# Shaping a minibinder for a YbaK domain

A phenylalanine sits on a strand of our target, a YbaK/aminoacyl-tRNA synthetase-associated domain-containing protein. It offers a partner both an aromatic ring to lean on and backbone atoms for hydrogen bonding.

The target sequence is: MQSIQIDPTLYNTKPDEADRTRKEMDTYDQLDKLGISYFRLDHEETPSIEACDEIEKLLGIEICKNLFLCNTQKTRFYLLMMPGRKKFRTKDLSRQINSSRLSFAEADDMEKYLNIVPGSVSVLGLMNDVNKCVTLLIDKDVLRDEFLGCHPCVNTSSLKIKTADLLSKFLPYTGHEPTLVEL

The 92-residue starting binder is: EIEASGIEAAARFLRELGYEVPDKIKAPEGLELVEMRAALFSAGEVLAQFDFFDPETRLWYVLTASSQEELSRIASGEPINEEPSFPEEDLQ

Here is the predicted structure of the unmutated complex.
Amino acid sequence: MQSIQIDPTLYNTKPDEADRTRKEMDTYDQLDKLGISYFRLDHEETPSIEACDEIEKLLGIEICKNLFLCNTQKTRFYLLMMPGRKKFRTKDLSRQINSSRLSFAEADDMEKYLNIVPGSVSVLGLMNDVNKCVTLLIDKDVLRDEFLGCHPCVNTSSLKIKTADLLSKFLPYTGHEPTLVEL
Amino acid sequence: EIEASGIEAAARFLRELGYEVPDKIKAPEGLELVEMRAALFSAGEVLAQFDFFDPETRLWYVLTASSQEELSRIASGEPINEEPSFPEEDLQ
């Protein structure tokens, strides 16, 4: 098992597109169009708790959990943002939104609705949900922090953006009105 | 979020991440383990979900584990002290 490499440089501009996928660059382009400032760290894929702790330390934030969920019938899809330290219990969420048993959505649905792959789930993927098939759920405690962490739809970078910019610029653009939950 | 669905696939996924998962997961008395999913989130947290079903009452019990201790406790078949989830038949 090898340690993940993290570039400790905290960038505030988009990277050189020659080394990036179109998916990632589209995310930065959209943030720029909306006037949303961000800090960016580049790193290898982050499959370990130790790597995530270092990213949090360098960004100076607690990284949110971003869970992509669906009901048993696969007729409703949800993206949940909650604090990383909070324990997620699927039934607690199900009860609050009056849903049947929830489970993690499959990778095919992640790609279909959000243009993301496992390991890179991000609220920023909502820019790809043009038909508004995904319901955004936000734990109220996420909204208390001035900044939040998320991926630019790939798992080799992490971004720090203002919570207010997510709410007042990004989400109005994508057309997703968040449903608040208290988990 | 990287995830695996299915009892065998989720168990393998968890073991690859360094968790101890019994070869046979013991369900609480009277319940059946129908589904298991596991996920690794961008914050490095692992979450395992266990869907237990009571065939007599037709109620579901959905439990989650985010630590080795919780995983081991649930996989050992200890009685569930939690309320069931919503019945799925009423929502289909």

All structures here are computed, so every effect on binding is a prediction, not a measurement. Each mutant is made from and compared with the working design, the best binder so far.

## 1. What does Gln49→Ser do?

Predicted affinity is lower. On the binder's third strand, Gln49 hydrogen-bonds to target Thr90 and the backbone of Leu102. Serine is probably too short to bridge them, though the mutant cannot be placed reliably.

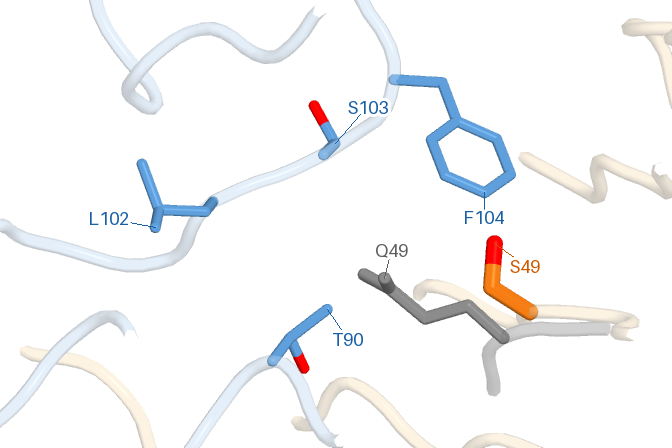
Gln49→Ser, with the old side chain gray, the new one orange, and target residues including Thr90 and Leu102 blue. In every panel, a dashed line is a polar contact in that particular model; some don't hold up in repeat predictions, and the text doesn't count them.

## 2. How does Val62→Met fare?

Predicted binding is about the same, so valine stays. From the fourth strand, methionine keeps valine's contacts with target Thr90 and Arg101 and adds Lys91 and Leu102. However, binder Thr64 loses its hydrogen bond to the backbone of target Phe88, perhaps cancelling the gain.

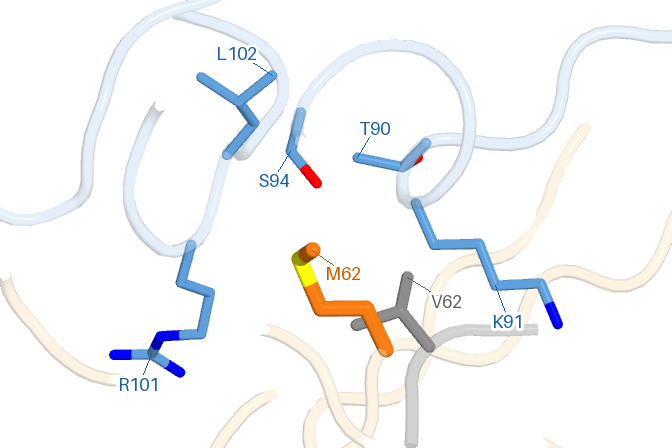
Val62→Met among target Thr90, Lys91, Arg101 and Leu102.

## 3. What happens with Glu88→His?

This mutant is expected to be a weaker binder. The binder's loop glutamate hydrogen-bonds to target Thr72 and forms a salt bridge with Arg101. Histidine leaves the pose uncertain, and the missing negative charge is a likely cause.

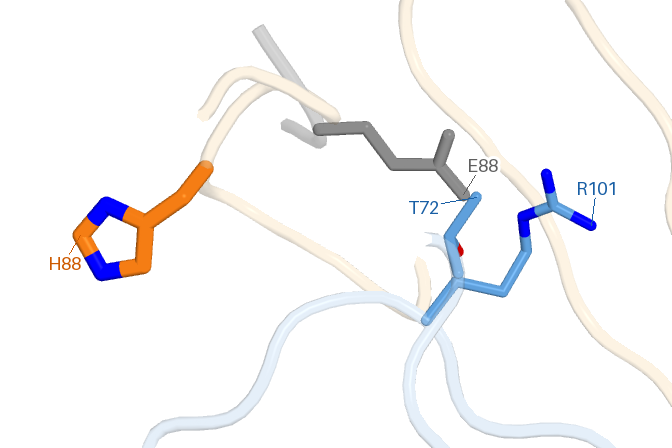
Glu88→His overlaid on the earlier pose, near target Thr72 and Arg101.

## 4. What about Gly44→Phe?

The mutation is predicted to diminish binding. Gly44, on the binder's third strand, only grazes target Ser48, Ile49 and Cys52. No dependable pose emerges with phenylalanine: the ring may not fit, or the backbone may need glycine's flexibility.

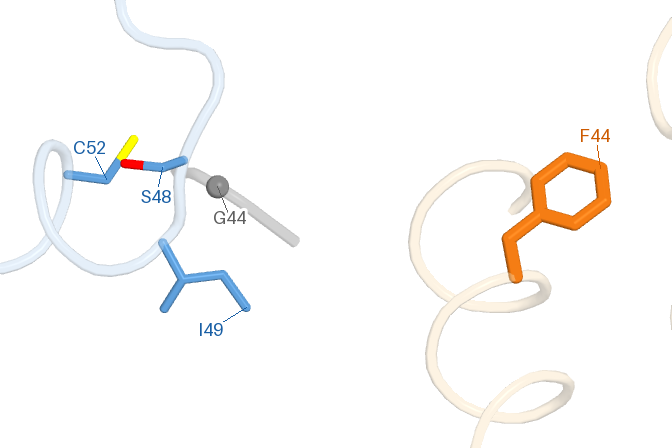
Gly44→Phe overlaid on the earlier pose, beside target Ser48, Ile49 and Cys52.

## 5. Where does Ile2→Ser lead?

Predicted affinity hardly moves, and isoleucine stays. Either side chain on the first strand touches target Pro118. Nearby, binder Glu1 loses contact with target Gly119 and Val121, while binder Glu3 gains target Ala107 and Pro118, possibly an even trade.

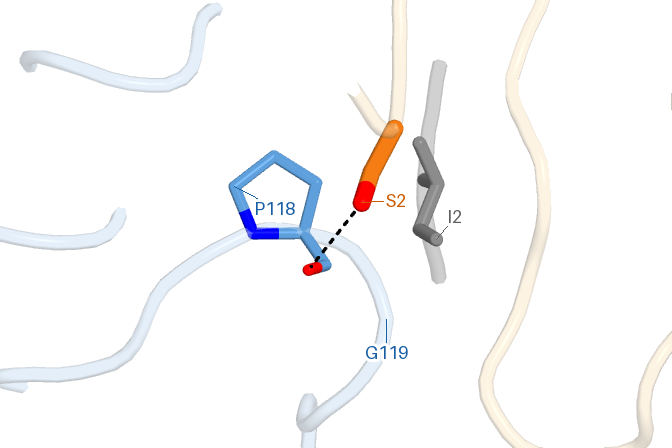
Ile2→Ser beside target Pro118 and Gly119.

## 6. How does Glu1→Ile compare?

Predicted affinity is lower. The binder's first residue touches target Val121 and makes a backbone-to-backbone hydrogen bond with Gly119. The mutant's placement is unclear, but a branched, nonpolar side chain may suit this spot poorly.

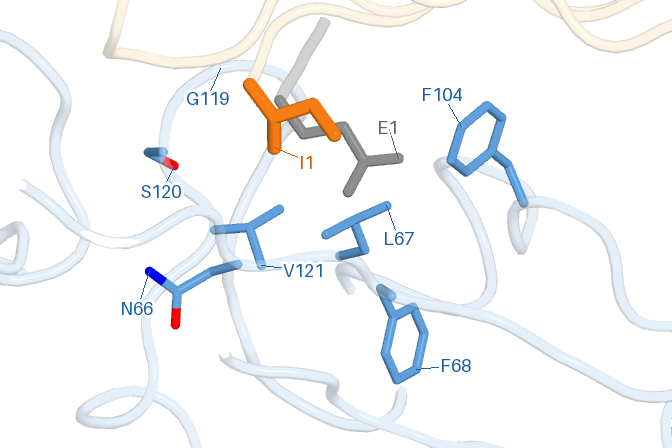
Glu1→Ile near target Phe68, Gly119 and Val121.

## 7. What comes of Arg37→Ile?

It is predicted to boost binding, and Ile37 joins the working design. On the second strand, isoleucine rests against target Ser103 and Phe104 as arginine does, but gives up the hydrogen bond to the Phe104 backbone. Contacts with target Pro47, Val121 and His151 also disappear, so the contacts alone do not explain the gain.

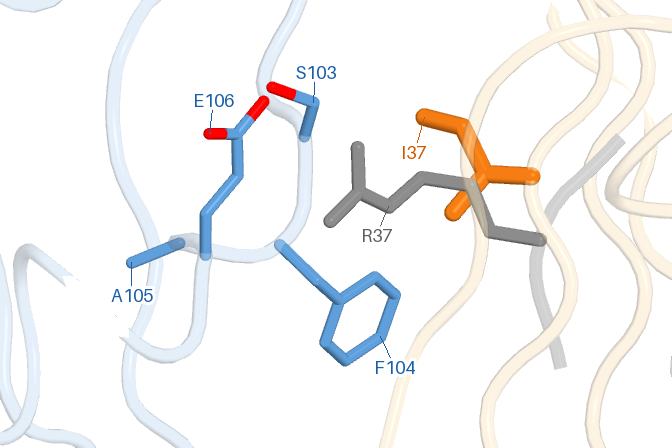
Arg37→Ile beside target Ser103 and Phe104.

## 8. What does Trp60→Gln do?

Predicted affinity is far lower, with no trustworthy pose. Trp60, on the binder's fourth strand, lies against target Arg101. Aromatic rings pair well with arginine's flat, positive end, and glutamine probably cannot replace that broad surface.

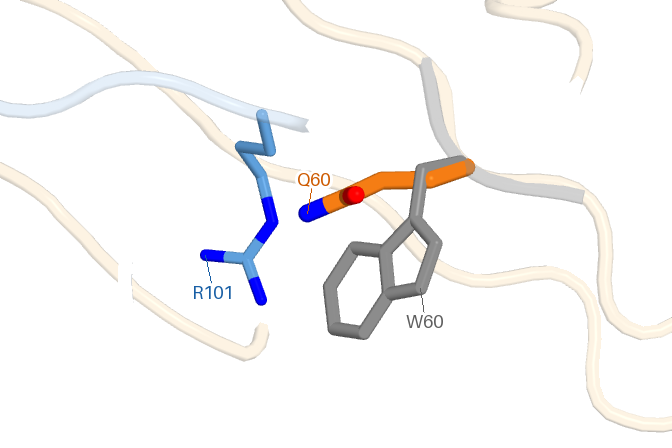
Trp60→Gln overlaid on the earlier pose, with target Arg101.

## 9. How does Phe41→Asp fare?

A much weaker binder is expected. From the second strand, binder Phe41 nestles against target Lys65, Leu67 and Phe104. The mutant has no clear placement, presumably because aspartate removes the ring and brings charge to a largely greasy patch.

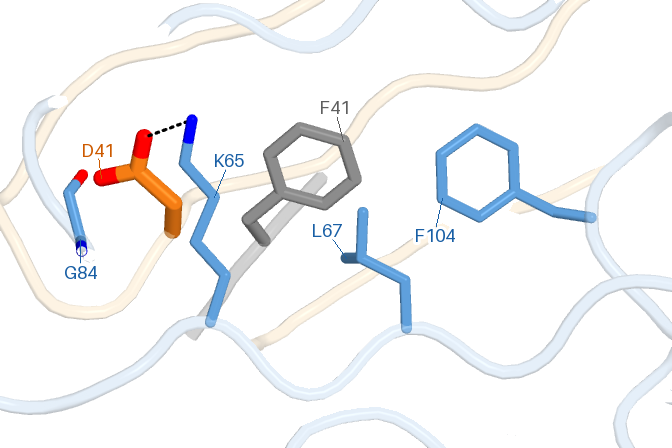
Phe41→Asp near target Lys65, Leu67 and Phe104.

## 10. What about Asp90→Glu?

Predicted binding is essentially unchanged, so aspartate remains. Neither residue at this binder loop position touches the target consistently, and the charge is the same.

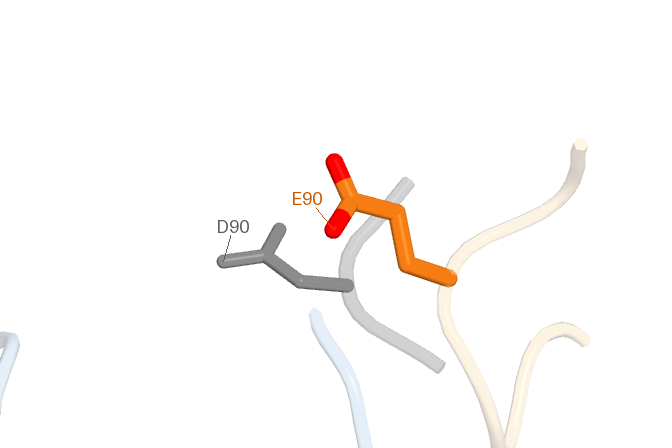
Asp90→Glu with the old binder overlaid on the new pose and no target residue close enough to draw.

## 11. What happens with Leu47→Phe?

Predicted affinity is higher, and the working design takes Phe47. Both side chains reach from the third strand to target Phe88 and Phe104. With the partners unchanged, the larger ring may simply fill the space more fully.

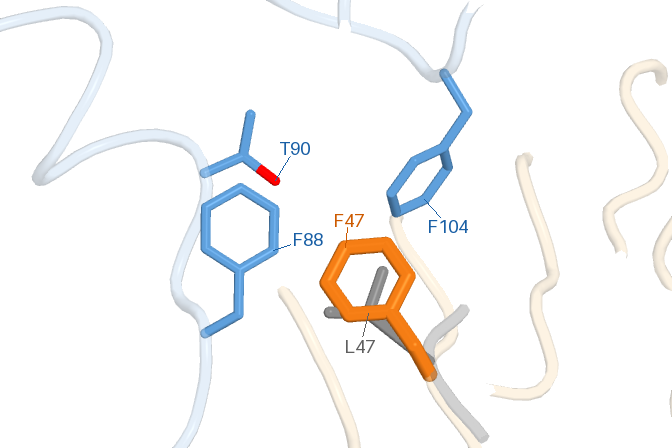
Leu47→Phe with target Phe88, Thr90 and Phe104.

## 12. Where does Trp60→Asp lead?

It is predicted to diminish binding. Aspartate replaces the ring's contact with a salt bridge to target Arg101, while binder Glu88 loses its own bridge to that arginine. New contacts elsewhere, with target Lys87, Ser99 and Ser100, apparently fail to compensate. Both replacements of Trp60 suggest that its ring matters.

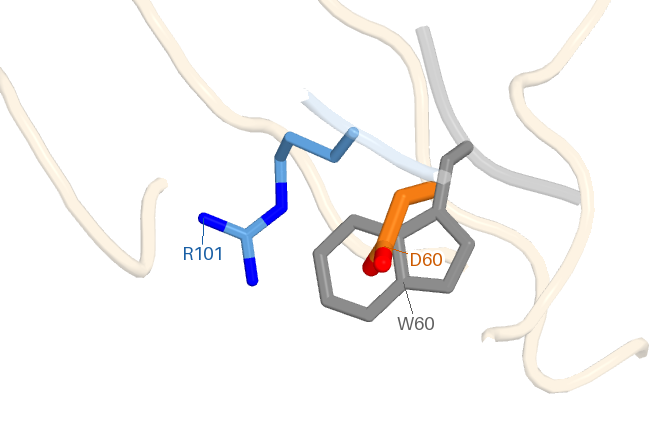
Trp60→Asp beside target Arg101.

## 13. How does Phe47→Gly compare?

Predicted affinity is much lower, and the pose becomes uncertain. Glycine has no side chain to offer target Phe88 and Phe104, so it probably leaves a hole in the hydrophobic interface. It may also loosen the binder's strand.

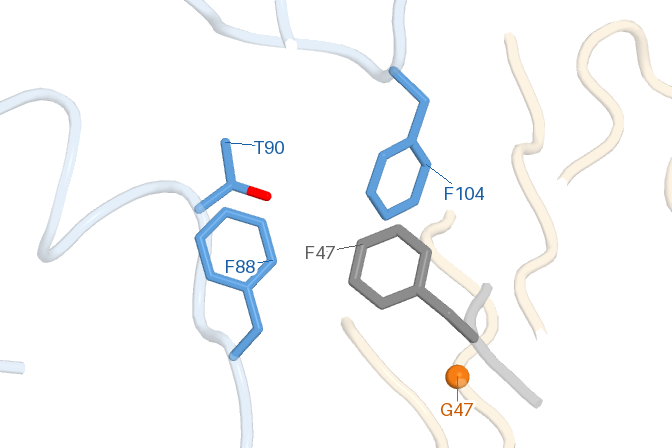
Phe47→Gly with target Phe88, Thr90 and Phe104.

## 14. What comes of Phe41→Tyr?

The mutant is expected to be a weaker binder. Tyrosine still touches target Lys65, Leu67 and Phe104 but loses Phe88. Binder Glu70 gains a salt bridge with target Lys87, yet placing a hydroxyl in the greasy patch may cost more. As with aspartate, polarity seems unwelcome here.

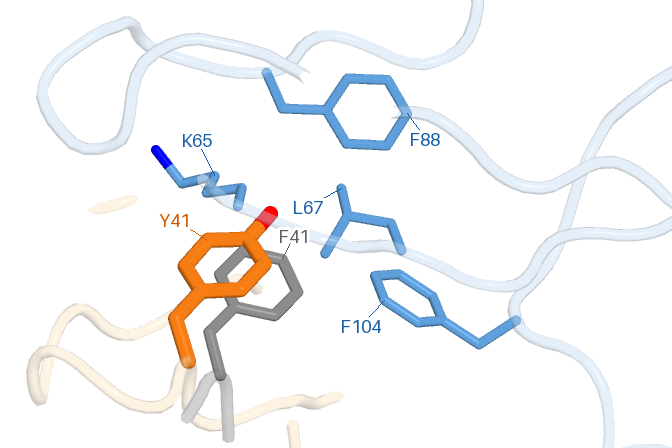
Phe41→Tyr among target Lys65, Leu67, Phe88 and Phe104.

## 15. What does Glu1→Gln do?

It is predicted to boost binding, and Gln1 is carried forward. The backbone hydrogen bond to target Gly119 survives, while the working design's glutamate contacts with target Leu67 and Phe104 drop away. No new contact accounts for the gain. A neutral amide may be easier to bury than a charge, while keeping the polarity that isoleucine lacks.

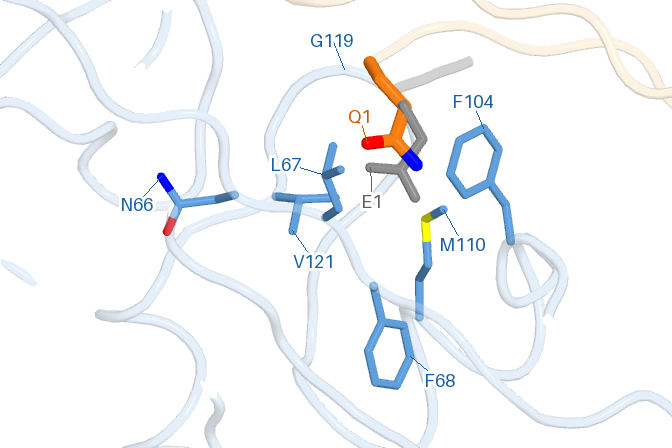
Glu1→Gln near target Leu67, Phe104 and Gly119.

## 16. How does Ile37→Gln fare?

Predicted affinity is higher, so Gln37 enters the working design. Glutamine touches target Phe104 and restores the hydrogen bond to its backbone, although it lets go of Ser103, and binder Ala39 no longer touches Phe104. Arginine makes that bond too, so glutamine's advantage may lie in making it without the extra length and charge.

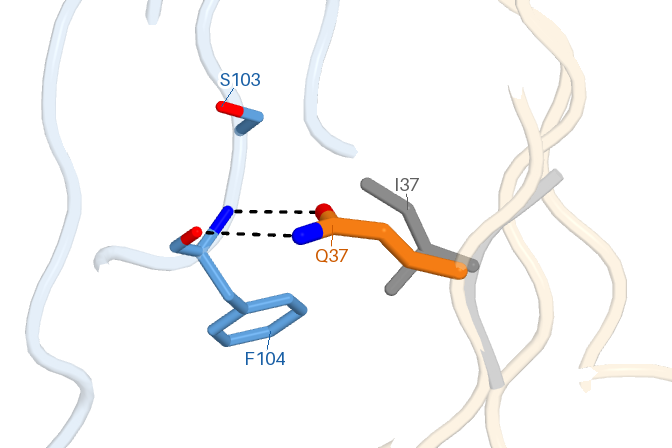
Ile37→Gln beside target Ser103 and Phe104.

## 17. What do Glu3→Val, Phe47→Leu and Arg58→Lys do together?

This mutant is expected to be a stronger binder, and all three mutations are kept. On the first strand, Val3 settles against target Phe104, which glutamate only brushes. Leu47 retains contact with target Phe88 and Phe104, and neither residue at binder position 58, on the fourth strand, steadily touches the target.

Elsewhere, binder Gln1 gains a hydrogen bond to the backbone of target Ala105, and binder Ser5 gains one to target Glu106. Binder Ala39 returns to target Phe104, while binder Phe41 loses target Lys65. No single mutation can take the credit, and the result does not show that leucine beats phenylalanine at position 47.

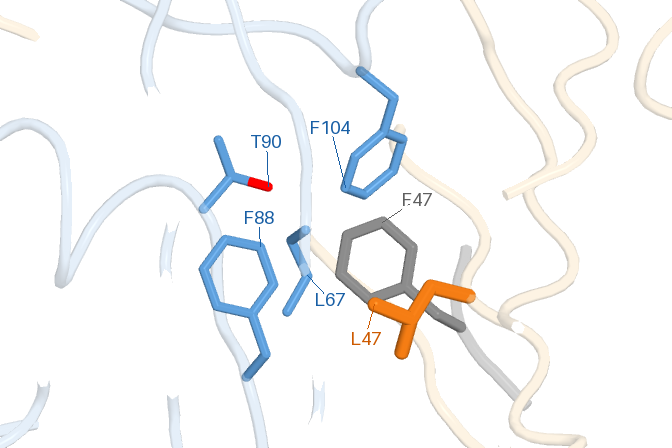
Phe47→Leu among target Leu67, Phe88, Thr90 and Phe104.

## What this target wants

Mutant 17 is the best design overall, with a confidently modeled interface and far higher predicted affinity than the start. Its net mutations are Glu1→Gln, Glu3→Val, Arg37→Gln and Arg58→Lys.

Its sequence is: QIVASGIEAAARFLRELGYEVPDKIKAPEGLELVEMQAALFSAGEVLAQFDFFDPETKLWYVLTASSQEELSRIASGEPINEEPSFPEEDLQ

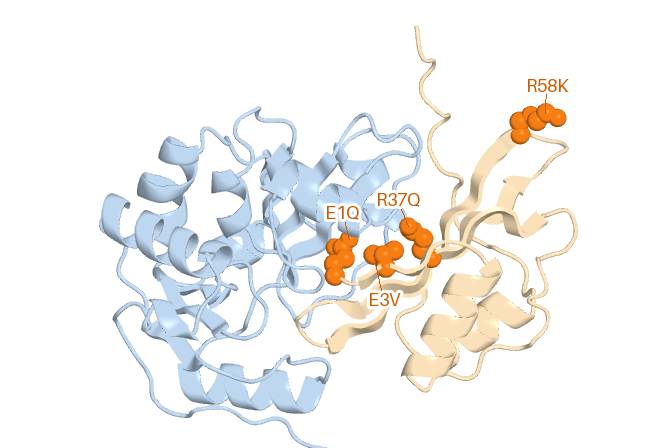
The final complex, with the target pale blue, the binder pale orange, and side chains that differ from the start as orange spheres.

The predictions favor nonpolar cover for the patch formed by target Phe104, Leu67 and Phe88. That means phenylalanine at binder position 41 and leucine or phenylalanine at 47, with Val3 and Ala39 alongside in the best design.

Around that patch, they favor neutral hydrogen-bonding side chains: glutamines at binder positions 1, 37 and 49 all reach the target's backbone. Target Arg101 is best served by both an aromatic face, from binder Trp60, and negative charge, from binder Glu88 with Asp51 also pairing.

The predictions argue against polar groups at binder position 41, glycine at 47, a bulky ring at 44 and isoleucine at 1. They also discourage shortening Gln49, removing the charge of Glu88, or trading the ring of Trp60 for a small polar side chain, even one that makes a salt bridge.